# Reading mutations in a minibinder against a Lactobacillus PRD domain-containing protein

Target, a PRD domain-containing protein from Lactobacillus: MIGLLTETKEKIEVLKKAEKADDKGIRFIQEIDKDFKNSNPYKVEMLLIHLLMVFERAKNNETVDTMPEELWQQITHKKSFSKANKYWKSIQDRVPYKINESEKQYVIMHLVNVISEGND

Starting binder, 74 residues: SKEIKELKKELKKDVKDLKNILKDIRNEAEKFVSGSPEAYVALNLGFKLAIIAIMVIVKRAREIKKAEEEEKKQ

Structure prediction before any mutation:
């Protein structure tokens, strides 16, 4: 069993009940979950739930605080950054909502954490 | 009525969801105190989820109240 954790499914249901996640977003995160079957499942959960919140903000034209440049520079120097960035580029056209640069940077941060096997 | 019983059953599930989210927050707070910087990100996510879970509970409670009021009219 390499699918979603029961706890992750429960959190998705909470978002659905609150109308904070739609079928497009849920289908997307279910598809990308398949790419992380060997990753730490709690880090994958953080990525997937964060993505649903990103989509809700984009749907409502809401913004997030700009990532501090110091933090972004730390992320770009992680060993996993190249893989995380390449992965993002491979999926970005399938993302169901247009997201801005600040959201992209936070998504890449989560991808670095998921892809990192404790080496960063 | 069966409708009200089903709504109350769903409310119990909604409360269980909140309890599980709060347990995750507690676990991440313990990791944060022990020096896990990733726990800070998880705490922020957990608090956001808890607020949303509370909104679901309030909505369900209003549904139950409305259903009970409709039964009184019958």
């Amino acid at each position: 069993m390499i699918g979603l954790l029961t706890e992750t499914k429960e959190k998705i249901e909470v978002l659905k009940k609150a109308e904070k996640a739609d079928d497009k977003g849920i289908r997307f995160i279910q598809e990308i979950d398949k790419d992380f079957k060997n990753s730490n499942p709690y880090k994958v959960e953080m990525l997937l739930i964060h993505l649903l919140m990103v989509f809700e903000r984009a749907k409502n034209n809401e913004t997030v605080d700009t990532m501090p440049e110091e933090l972004w520079q730390q992320i770009t120097h992680k060993k996993s950054f190249s893989k995380a960035n390449k992965y993002w580029k491979s999926i970005q056209d399938r993302v169901p909502y247009k997201i801005n640069e600040s959201e992209k940077q936070y998504v890449i941060m989560h991808l670095v954490n998921v892809i990192s096997e404790g080496n960063d | 009525s069966k409708e009200i019983k089903e709504l109350k059953k769903e409310l119990k599930k909604d409360v269980k969801d909140l309890k599980n989210i709060l347990k995750d927050i507690r676990n991440e707070a313990e990791k944060f105190v022990s020096g896990s910087p990733e726990a800070y990100v998880a705490l922020n996510l957990g608090f956001k989820l808890a607020i949303i879970a509370i909104m679901v509970i309030v909505k369900r409670a209003r549904e139950i109240k409305k259903a009970e009021e409709e039964e009184k009219k019958q």

The target's site is mostly helical. It combines nonpolar residues (V14, L15, M46, I49, M53, M109) with charged ones (E10, K11, K17, K20, R57), and two binder helices lie against it. Every structure and binding effect described here is computed, and none is measured.

All mutations are in the binder. Each design is built on and compared with the current lead, initially the starting binder.

## Design 1

Problem: How does E10Q + A53R fare?

Solution: It ranks far worse. Binder E10 and A53 only graze target K17 and V14, respectively, and the mutant cannot be placed reliably. Arginine may be too bulky beside V14, but neither mutation is tested alone.

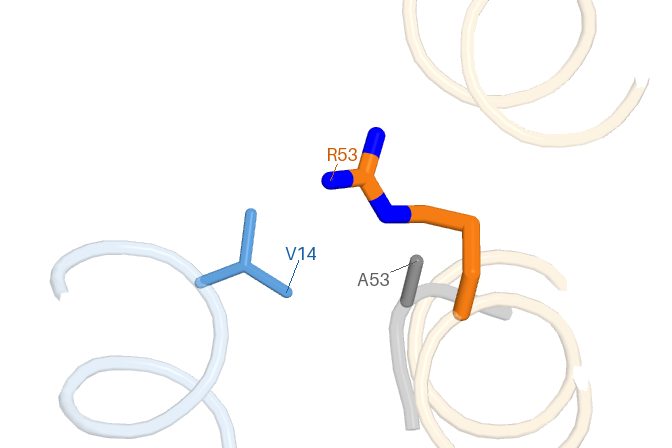
A53R near target V14, with the old side chain gray, the new one orange and target residues blue. The close-ups each come from a single predicted structure, whose polar contacts are dashed; the discussion ignores those that don't recur across predictions.

## Design 2

Problem: What does L49F + M55I do?

Solution: The pair is predicted to weaken binding greatly. Binder L49 nestles among target K11, L15, I49 and M53, while M55 brushes target K20. The mutant's position is uncertain; a rigid ring may fit poorly in leucine's place.

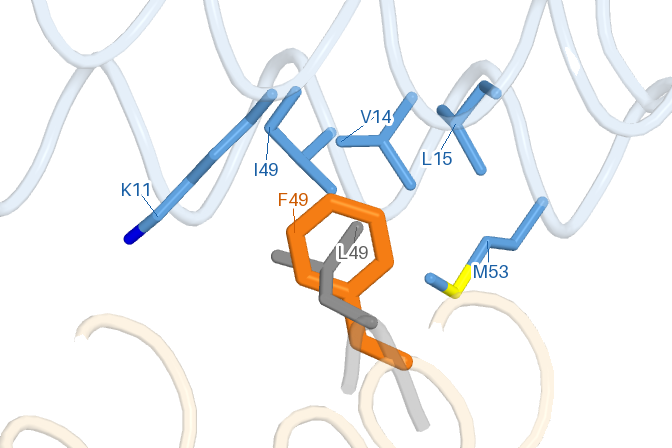
L49F among target K11, V14, L15, I49 and M53.

## Design 3

Problem: How does D17N + V56Y compare?

Solution: It underperforms in silico, with no dependable bound model. Asparagine removes the charge that pairs binder D17 with target K17, and tyrosine adds bulk where V56 meets target K17 and A18. Either could be responsible.

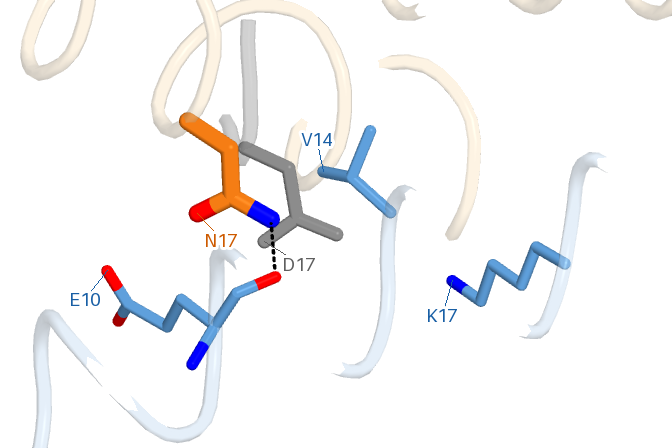
D17N beside target E10, V14 and K17.

## Design 4

Problem: What follows from L45S?

Solution: It ranks worse. Binder L45 covers target M46, I49, H50 and M53, whereas serine only skims the last two. Binder L49 also loses target I49. New contacts with target H110 and N113 apparently cannot replace this nonpolar packing.

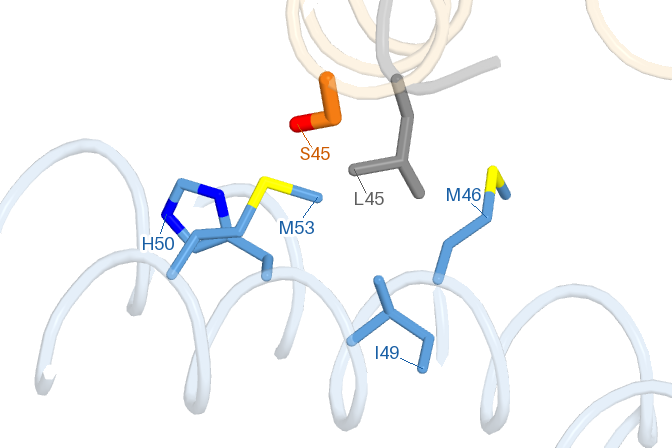
L45S facing target M46, I49, H50 and M53.

## Design 5

Problem: Where does L45A + K48L rank?

Solution: Far worse, and its placement is unreliable. Leucine at 48 removes a positive charge near target R57, but alanine at 45 probably leaves the patch around target M46 and I49 underfilled.

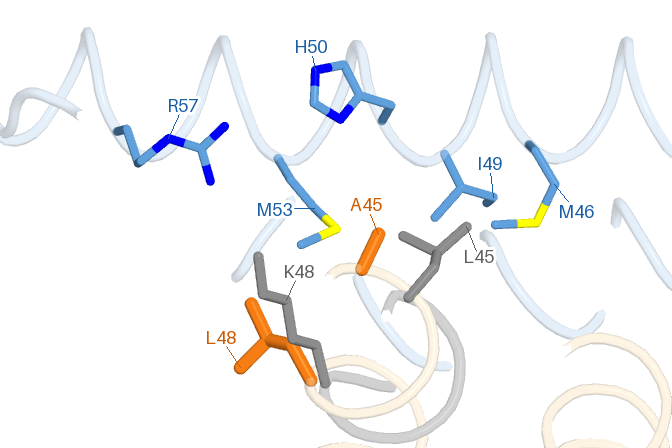
L45A + K48L opposite target M46, I49, H50, M53 and R57.

## Design 6

Problem: What is the effect of K48E + I52A?

Solution: It outperforms the starting binder in silico and becomes the current lead. Binder E48 still touches target M53 and replaces repulsion from R57 with a salt bridge. A52 keeps target K20 but gives up L15. Binder M55 settles against K20, while binder D17 loses its bridge to target K17. The charge reversal plausibly helps, though it is not isolated.

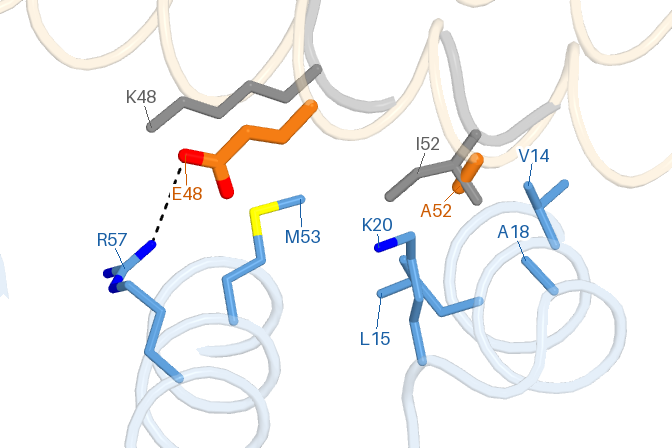
K48E + I52A with target L15, K20, M53 and R57.

## Design 7

Problem: How does D17Y + L45Q perform?

Solution: It is predicted to weaken binding. Binder Y17 lies against target E10, K11 and V14. Q45 hydrogen-bonds to the backbone of target M46 but loses H50. Salt bridges to target K11, K17 and R57 disappear, which may outweigh the gains.

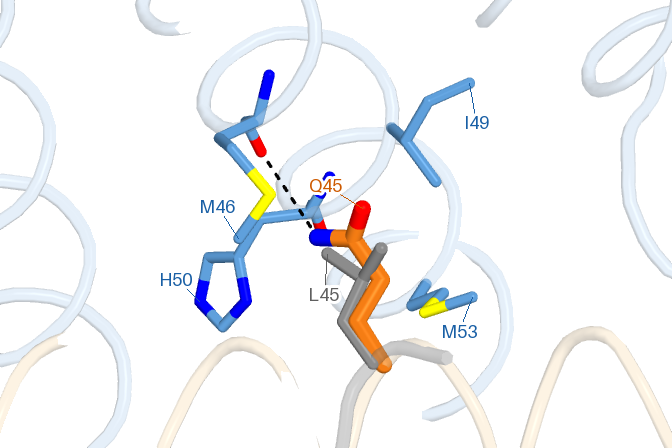
L45Q beside target M46, I49, H50 and M53.

## Design 8

Problem: What does M55E do?

Solution: It ranks about level and is not kept. Packing against target K20 gives way to a salt bridge with the same lysine, apparently an even trade.

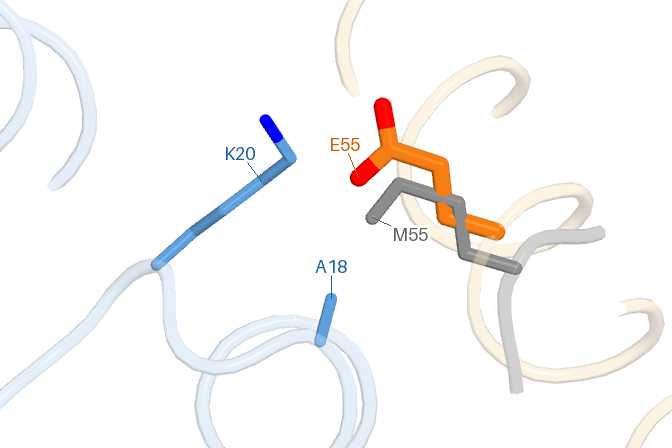
M55E near target A18 and K20.

## Design 9

Problem: How does E38D + L45M fare?

Solution: It underperforms badly in silico, with no trustworthy arrangement to inspect. Binder E38 only just reaches target N113, and aspartate is shorter. Methionine keeps position 45 nonpolar, but its longer, flexible chain may fit less well.

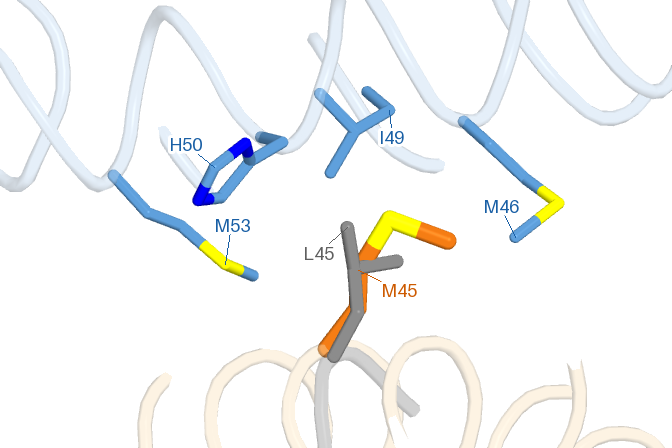
L45M against target M46, I49, H50 and M53.

## Design 10

Problem: What happens with L49T?

Solution: Predicted binding weakens sharply, and the model cannot settle on a placement. Threonine is smaller and more polar than leucine, so it probably cannot fill the space between target L15, I49 and M53.

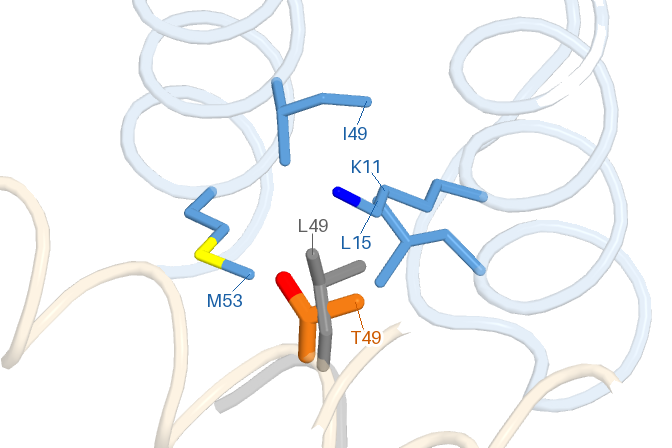
L49T among target K11, L15, I49 and M53.

## Design 11

Problem: How does L45V compare?

Solution: It roughly ties with the current lead, which stays in place. Valine keeps all of leucine's target partners, and binder V41 gains target H110. A somewhat smaller nonpolar side chain seems sufficient here.

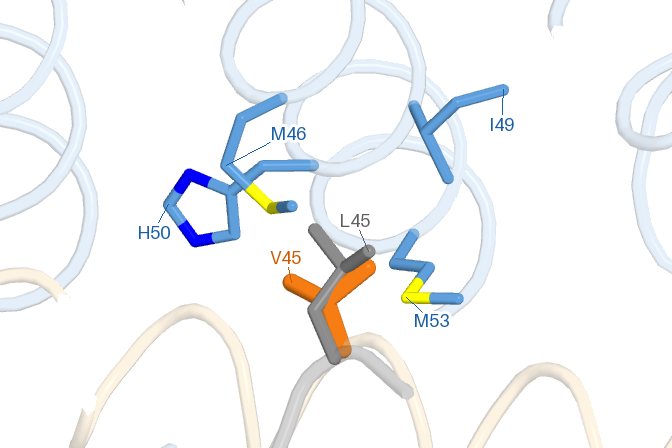
L45V facing target M46, I49, H50 and M53.

## Design 12

Problem: Where does I25V + L49I rank?

Solution: It ranks worse. Binder position 25 has no lasting target contact either way. Isoleucine at 49 keeps target K11 and I49 but loses L15 and M53, suggesting that branching matters even at equal size.

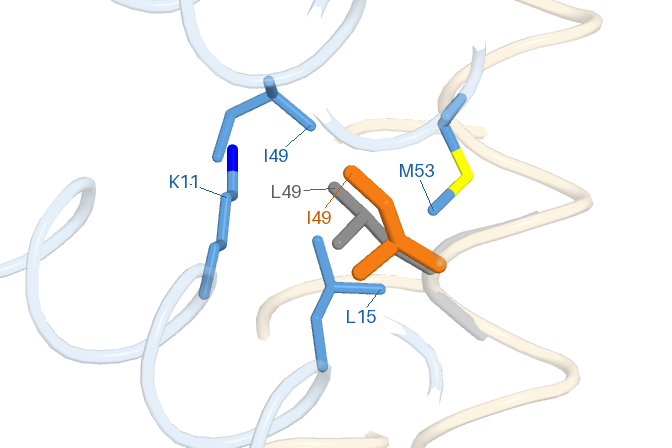
L49I with target K11, L15, I49 and M53.

## Design 13

Problem: What is the effect of A42Y?

Solution: It is predicted to strengthen binding greatly and becomes the current lead. Alanine touches only target M46. Tyrosine keeps that contact, adds target Y42 and H110, and hydrogen-bonds to target N113. The ring appears to fill unused space while reaching a polar partner.

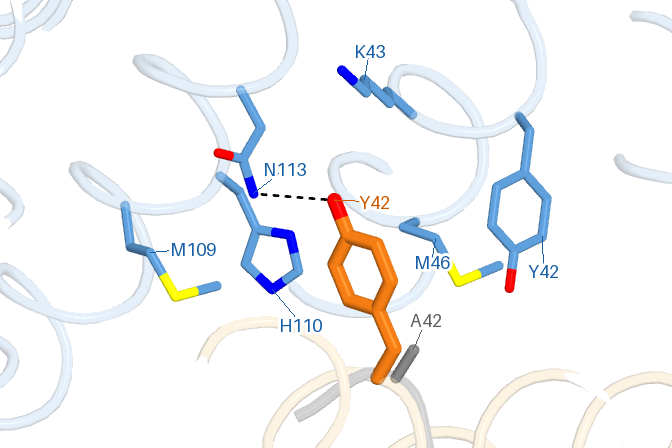
A42Y among target Y42, M46, H110 and N113.

## Design 14

Problem: How does P37F + K59Y perform?

Solution: It ranks far worse and yields no reliable complex. Phenylalanine replaces a proline that grazes target Q74, possibly disturbing the binder's local backbone. Tyrosine cannot form binder K59's salt bridge with target E19. Their effects cannot be separated.

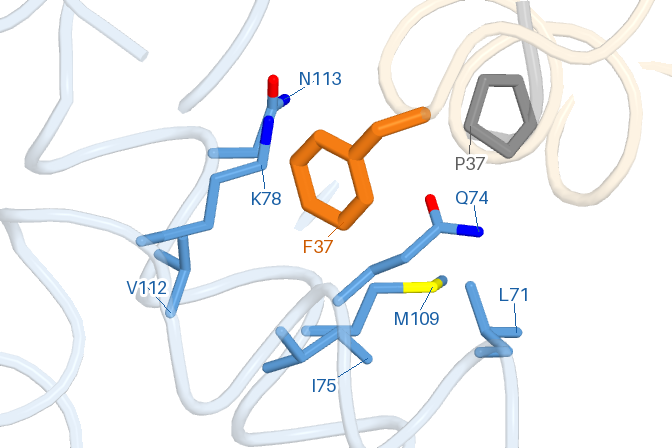
P37F near target L71, Q74, M109 and N113.

## Design 15

Problem: What follows from L49I + A53L?

Solution: It underperforms by a wide margin in silico. Isoleucine again misses target L15 and M53. Binder L53 meets target V14 more fully than alanine does, but binder D17 loses V14, and D24 loses its bridge to target K11. The added bulk may displace neighbouring contacts.

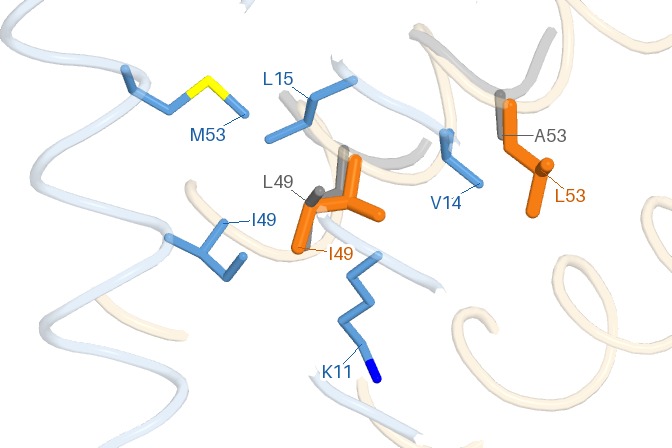
L49I + A53L with target K11, V14, L15, I49 and M53.

## Design 16

Problem: How does G46D + L49F fare?

Solution: It is predicted to weaken binding substantially. Binder G46 has no stable target contact, and aspartate only brushes target Y42 and M46. Phenylalanine at 49 gains target V14 but loses target I49. Binder Y42 also parts from target Y42, suggesting that the larger side chains unsettle the fit.

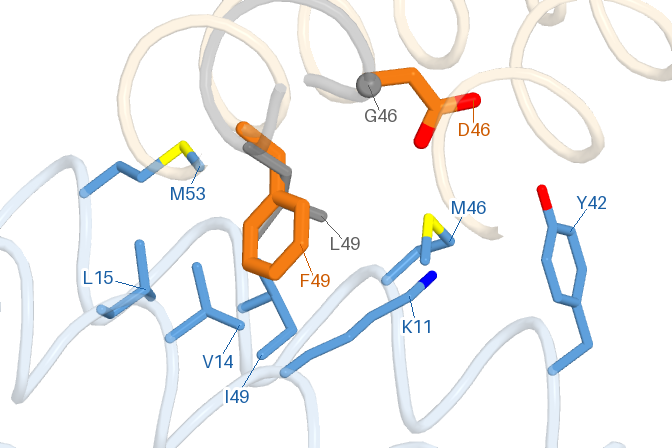
G46D + L49F beside target V14, L15, Y42, M46, I49 and M53.

## Design 17

Problem: What does L45V + K73A do?

Solution: It ranks better and becomes the current lead. Valine retains target M46, I49, H50 and M53, while binder position 73 stays clear of the target. L45V alone is neutral on an earlier lead, and these contacts do not explain the gain.

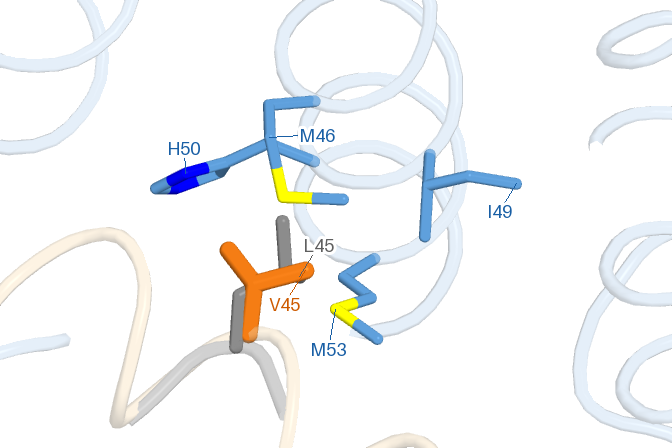
L45V against target M46, I49, H50 and M53.

## What the target wants

The best design overall carries A42Y + L45V + K48E + I52A + K73A. It ranks far better than the start, and its interface is predicted with confidence.

Final binder: SKEIKELKKELKKDVKDLKNILKDIRNEAEKFVSGSPEAYVYLNVGFELAIAAIMVIVKRAREIKKAEEEEKAQ

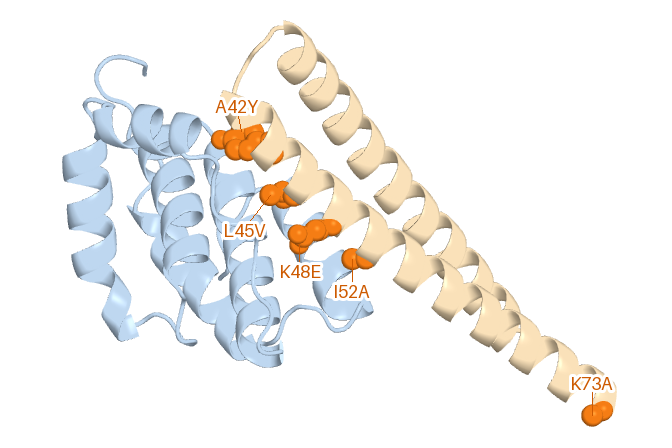
The final complex, with the target pale blue, the binder pale orange and mutated side chains as orange spheres.

The predictions favor an interface carried by binder positions 42, 45 and 49 on the second helix. Position 42 suits tyrosine, which reaches target Y42, M46, M109, H110 and N113 in the final model. Position 45 suits leucine or valine over target M46, I49, H50 and M53. Position 49 appears to need leucine, spanning target K11, L15, I49 and M53; every design replacing it ranks worse.

Around this core, the favored design has complementary charges: binder E48 with target R57, D14 with K17, D24 with K11, and K59 with E19. Glutamate at 48 is supported only together with alanine at 52, and position 55 accepts methionine or glutamate.

The predictions argue against serine at 45 and threonine at 49. Paired mutations also counsel caution, less conclusively, about alanine, glutamine or methionine at 45, isoleucine or phenylalanine at 49, extra bulk at 37, 46, 53 or 56, and removing the charge at 17 or 59.